Reading a nanobody interface, swap by swap

The target is 1609_t:CDS:1, a protein from Acaulospora morrowiae, or possibly one domain of it.

Target sequence: MEPMNQQSHLWFLNNINLQNVFPPIINDAKVIFNRYKFDCKKKNMTARVICNINVKEEAIRLNVNDDNVIRKVREIVWRSSSPLDKQMCKEVSNAVISLIRDKFPGRE

Starting nanobody: QVQLQESGGGLVQAGGSLRLSCAASGNTSNIVTMGWYRQAPGKERELVASIIDDEFTNYADSVKGRFTISRDNAKNTVYLQMNSLKPEDTAVYYCAARAGAGGKSFSDEESAFNYWGQGTQVTVSS

The target's site is mostly helical, with hydrophobic Leu10, Leu13, Ile76 and Val77 alongside polar His9, Asn14, Gln19, Lys72, Arg79 and Ser80. A loop adds Ile16, close to helical Leu18.

All structures and outcomes here come from computer prediction, and none from experiment. Numbering is sequential along each chain, with no antibody scheme. Every swap is in the binder, and each trial is built on and compared with the running best, initially the starting nanobody.

What does S29D + I52Y do, when Ser29 in CDR1 grazes target Arg79 and Ile52 in CDR2 rests on target Leu13?

Result: The variant ranks far worse, with no reliable binding pose. Tyrosine may be too bulky here, though the new charge could also be responsible.

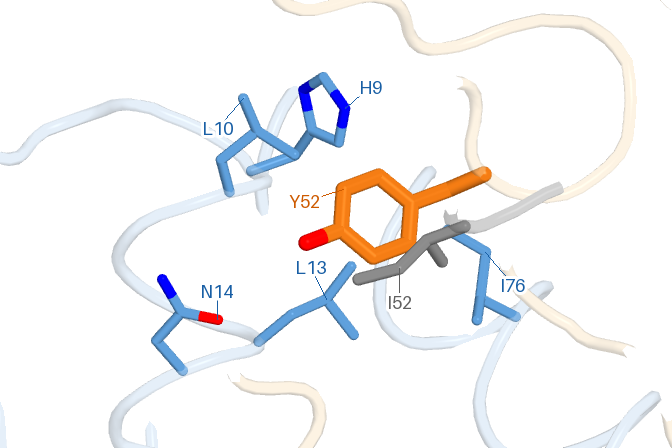
I52Y near target Leu10, Leu13 and Ile76, with the old side chain gray, the new one orange and target residues blue. Dashes in these pictures mark polar contacts in a single prediction; only those that persist from model to model count as bonds in the text.

In CDR3, Gly100 brushes target Ser80, while Phe106 lies against target Leu13, Ile16, Leu18, Ile76 and Val77 and makes a backbone hydrogen bond with Leu13. How does G100D + F106L fare?

Result: It underperforms badly in silico and cannot be placed confidently. Leucine may underfill the ring's hydrophobic seat, or aspartate may disturb the loop.

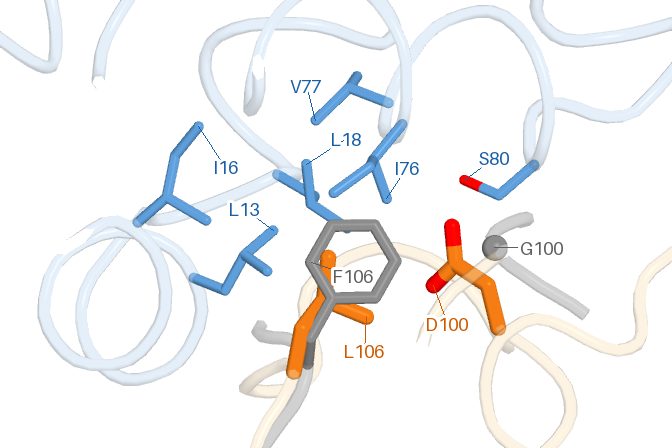
F106L + G100D with target Leu13, Leu18, Ile76 and Ser80.

What about G103S + K104L? Gly103 skims target Leu18 and Gln19, and Lys104 hydrogen-bonds to Leu18, backbone to backbone.

Result: This is a much poorer predicted binder, lacking a dependable pose. Leucine could make the same backbone bond, so the old contacts do not explain the loss.

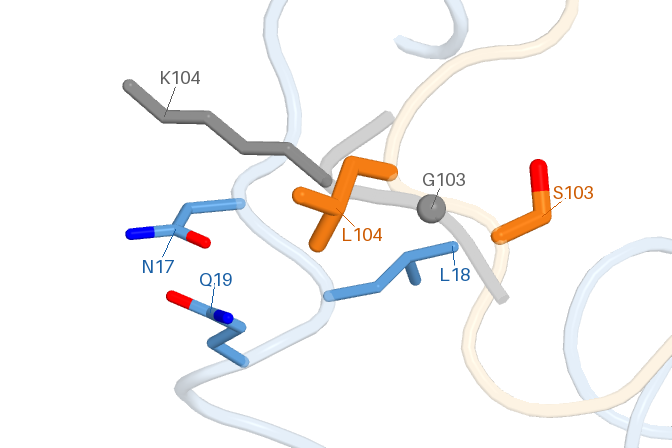
K104L + G103S beside target Asn17, Leu18 and Gln19.

Asp53 forms a salt bridge with target Arg79, and Phe56 contacts target His9, Leu13, Lys72 and Ile76. What follows from D53F + F56I?

Result: The pair ranks better and becomes the running best. Phe53 covers target Ile76, Arg79 and Ser80, while Ile56 trades Lys72 for Leu10. Binder Glu55, already paired with target Lys72, now bridges to Arg79 too. Binder Asn58 gains target Leu10, and Ile52 loosens from Leu13. The likely benefit is more hydrophobic coverage with Arg79 still paired, though neither swap can be credited alone.

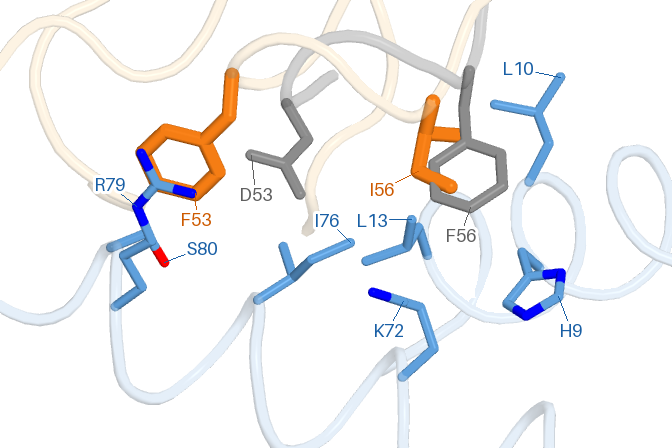
F56I + D53F among target Leu10, Leu13, Ile76 and Arg79.

Ser105 touches target Ile16 and hydrogen-bonds to the backbone of target Asn14. Phe106 now sits against target Leu13, Leu18, Ile76, Val77 and Ser80. What happens with S105K + F106A?

Result: The pair is predicted to be strongly deleterious, and no convincing pose emerges. Alanine probably leaves the hydrophobic patch bare, and lysine may not fit where serine's hydroxyl did.

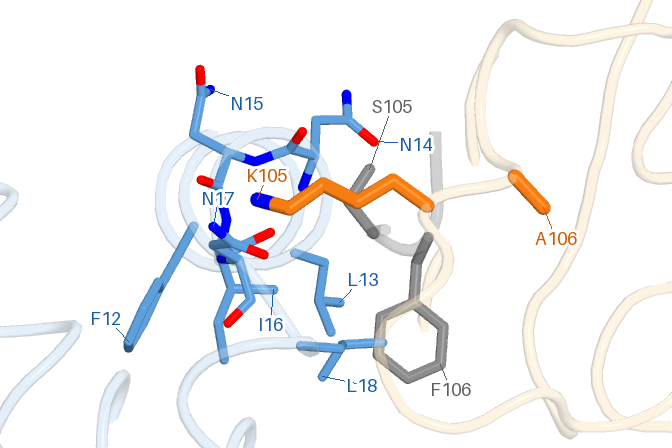
F106A + S105K, overlaid on the earlier pose, near target Leu13, Asn14 and Ile16.

Tyr59 has no lasting contact with the target, and Ser107 leans on target Asn14. Where does Y59G + S107D land?

Result: It ranks far below the running best, with its placement uncertain. Glycine may loosen the nanobody's own structure, or a negative charge may be unwelcome beside target Asn14.

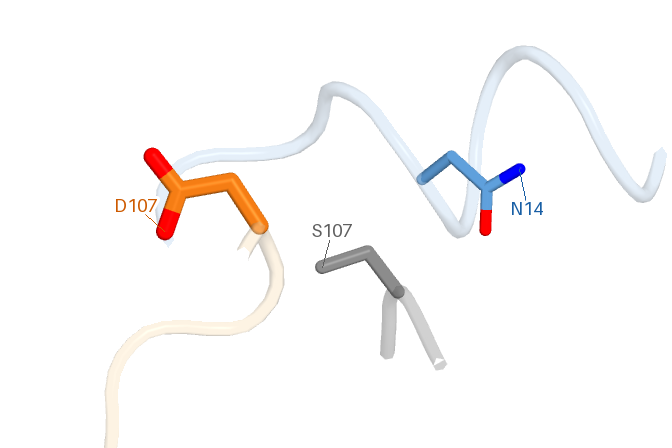
S107D, overlaid on the earlier pose, beside target Asn14.

How does F53Q + N58I compare, given that Phe53 covers target Ile76, Arg79 and Ser80, and Asn58 meets target Leu10?

Result: A far poorer predicted binder emerges, without a trustworthy pose. Polar glutamine plausibly gives up the ring's packing, but Ile58 may share the blame.

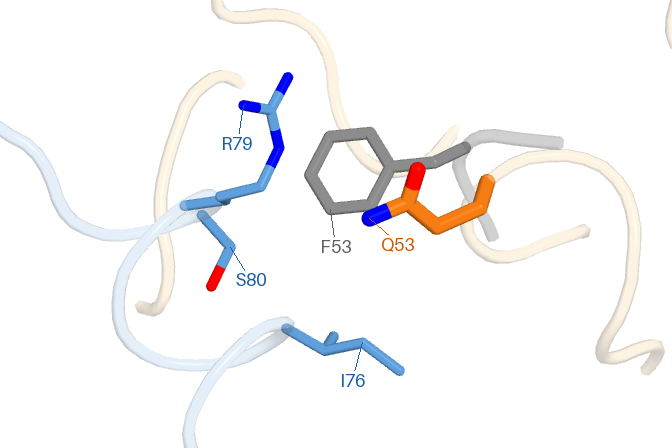
F53Q facing target Ile76, Arg79 and Ser80.

Gly100 lies just within reach of target Ser80, and Ser107 contacts target Asn14. What comes of G100R + S107D?

Result: The variant underperforms heavily in silico, and its pose is unresolved. Arginine might crowd the loop or repel target Arg79. Asp107 has now appeared in two failing pairs, which is suggestive but inconclusive.

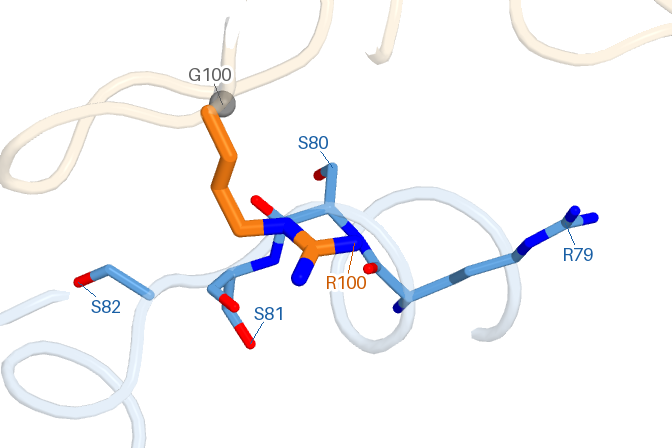
G100R, overlaid on the earlier pose, near target Arg79 and Ser80.

What does Y59F + G103R change, with Tyr59 making no stable target contact and Gly103 only grazing target Leu18?

Result: The pair is predicted to be neutral, and the running best stands. Phe59 still has no steady partner, and Arg103 merely skims target Leu18 and Gln19. Position 103 apparently has room for a side chain, which shifts suspicion for the earlier G103S + K104L loss toward Leu104.

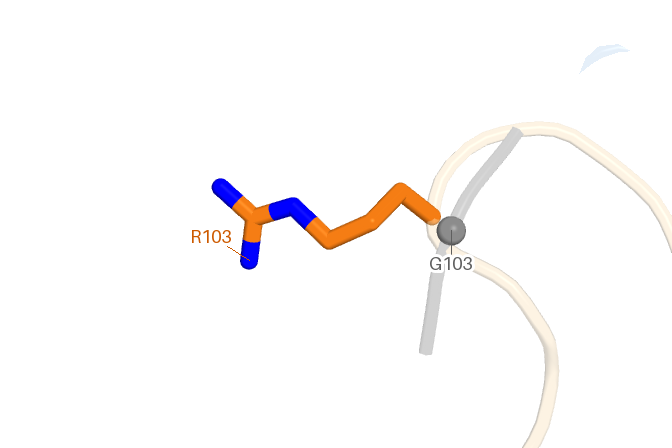
G103R, with no target residue near enough to draw.

Thr57 lightly touches target Gln6 and Leu10, while Ser107 rests against target Asn14. What is the effect of T57P + S107Q?

Result: It outperforms the running best in silico and takes its place. Both new residues keep the same partners, so contacts do not explain the gain. Proline may stiffen CDR2, or glutamine's neutral amide may suit target Asn14.

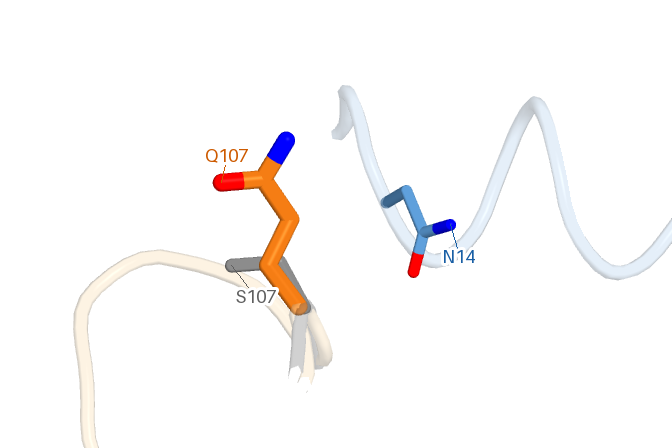
S107Q next to target Asn14.

Glu55 makes salt bridges with target Lys72 and Arg79. Lys104 lies along target Gln19 and keeps its backbone bond to Leu18. How does E55D + K104W rank?

Result: It ranks much worse. Asp55 holds target Lys72 but loses Arg79, probably because it is shorter. Trp104 retains the backbone bond but loses the packing on target Gln19. Either loss could matter.

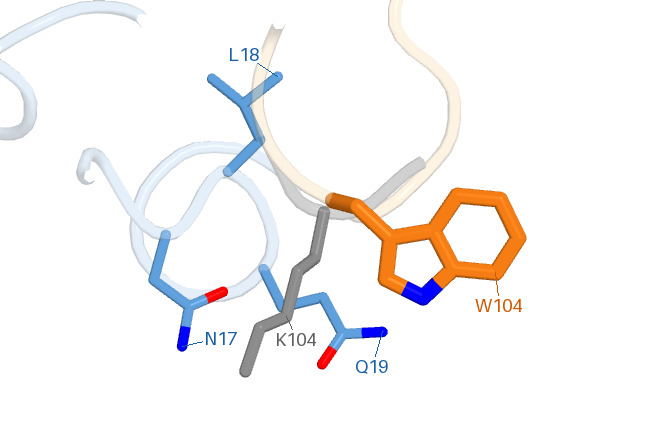
K104W beside target Asn17, Leu18 and Gln19.

Ile52 now only brushes target Leu13 and Ile76, as Gly103 does target Leu18. What does I52S + G103L bring?

Result: The prediction is strongly deleterious, with no settled pose. Such light contacts explain little. Since position 103 accepted arginine, Ser52 is the likelier cause, perhaps because isoleucine supports the binder's loops.

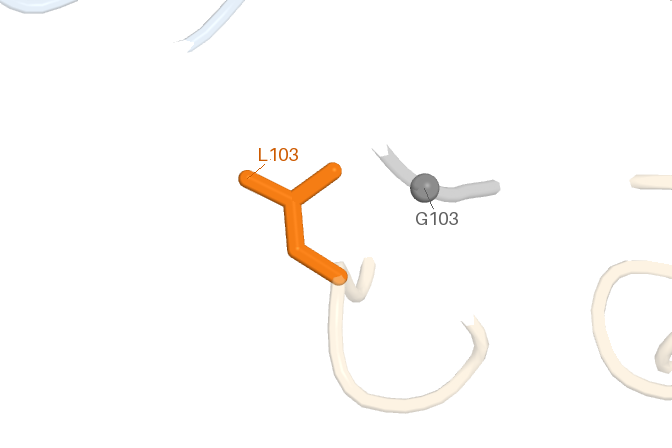
G103L, overlaid on the earlier pose, with no target residue in drawing range.

Ile56 nestles against target His9, Leu10, Leu13 and Ile76. Ser105 touches target Asn14 and Ile16 and hydrogen-bonds to the Asn14 backbone. What happens under I56Y + S105V?

Result: The variant is a much poorer predicted binder, and its pose shifts. Tyr56 keeps only target Leu10 and Leu13. Val105 contacts target Leu13 and Asn14, bonding to the latter through its own backbone. CDR1 picks up target Leu18, Phe22 and Asp85, but binder Val32, Phe53 and Glu55 lose target Ser80, Arg79 and Lys72, respectively. Added bulk or the missing serine hydroxyl may displace the binder.

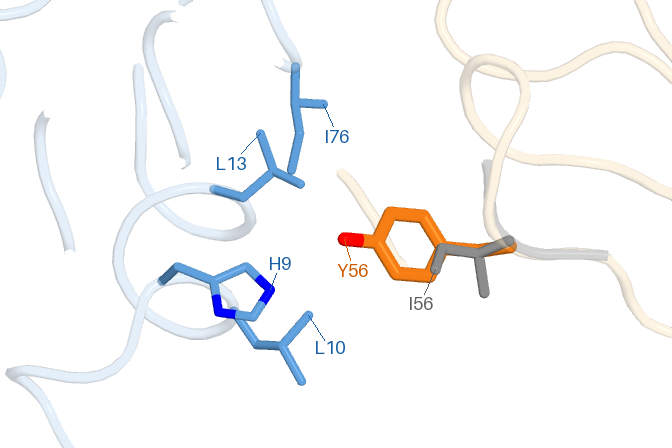
I56Y near target His9, Leu10, Leu13 and Ile76, with the old binder overlaid on the new pose.

With Ile56 on target His9, Leu10, Leu13 and Ile76, and Phe106 in the hydrophobic patch around target Leu18 and Val77, how does I56F + F106Y do?

Result: It ranks far worse and adopts a different pose. Phe56 keeps the same partners, but Tyr106 moves to target Met1, Glu2 and Pro3. Because the starting design accommodated Phe56, the likelier problem is tyrosine's hydroxyl in a greasy site.

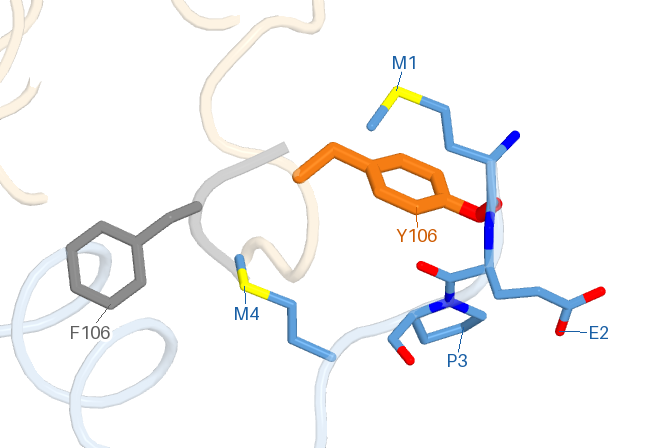
F106Y by target Met1, Glu2 and Pro3, with the old binder overlaid on the new pose.

Phe53 spans target Ile76, Arg79 and Ser80, and Glu55 pairs with target Lys72 and Arg79. What is the outcome of F53M + E55Q?

Result: The pair underperforms by a wide margin in silico. Met53 packs only against target Arg79, and uncharged Gln55 loses its salt bridges. Binder Ile52 regains target Leu13, but this apparently cannot offset the lost coverage and charge pairing.

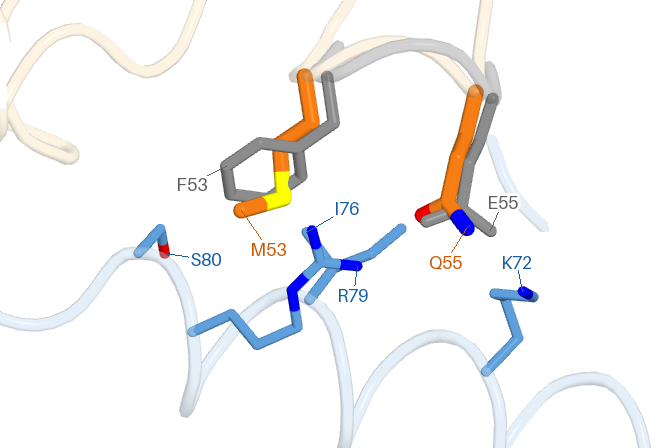
F53M + E55Q facing target Lys72, Ile76, Arg79 and Ser80.

Phe106 contacts target Leu13, Leu18, Ile76, Val77 and Ser80, and Gln107 touches target Asn14. What does F106L + Q107S do?

Result: It is predicted to be highly deleterious, leaving no credible pose. Earlier designs docked with Ser107, so the loss of the ring is the more probable cause.

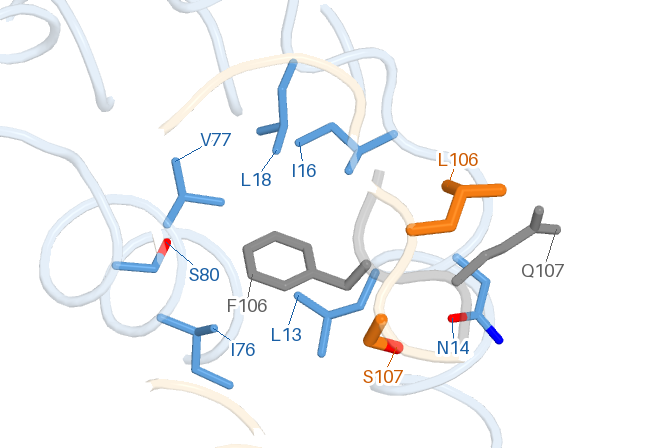
F106L + Q107S, overlaid on the earlier pose, near target Leu13, Asn14, Leu18 and Val77.

The overall best carries D53F + F56I + T57P + S107Q. It ranks far better than the start and has a confidently predicted interface.

Final nanobody: QVQLQESGGGLVQAGGSLRLSCAASGNTSNIVTMGWYRQAPGKERELVASIIFDEIPNYADSVKGRFTISRDNAKNTVYLQMNSLKPEDTAVYYCAARAGAGGKSFQDEESAFNYWGQGTQVTVSS

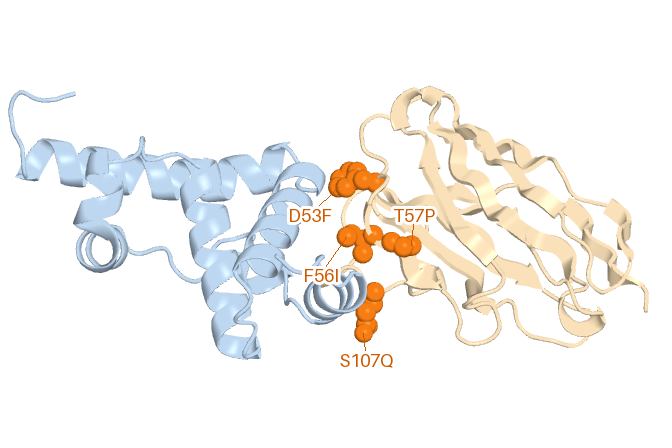
The final complex, with the target pale blue, the binder pale orange and the changed side chains as orange spheres.

The predictions favor hydrophobic packing flanked by polar contacts, although paired swaps leave each residue's role an inference. Binder Phe106 appears central, filling the patch around target Leu13, Leu18, Ile76 and Val77. CDR2 does best with aromatic Phe53 over target Ile76 and Arg79, compact Ile56 against Leu10 and Leu13, and long, acidic Glu55 reaching Lys72 and Arg79, with Pro57 alongside. In CDR3, the favored residues are Lys104 along target Leu18 and Gln19, and small, polar Ser105 and neutral Gln107 at target Asn14.

The predictions disfavor variants that shrink Phe106 or add a hydroxyl to it, shorten or neutralize Glu55, replace Ile52, or put a charge at binder position 100 or 107. Phe59 and Arg103 appear tolerated together but bring no predicted gain.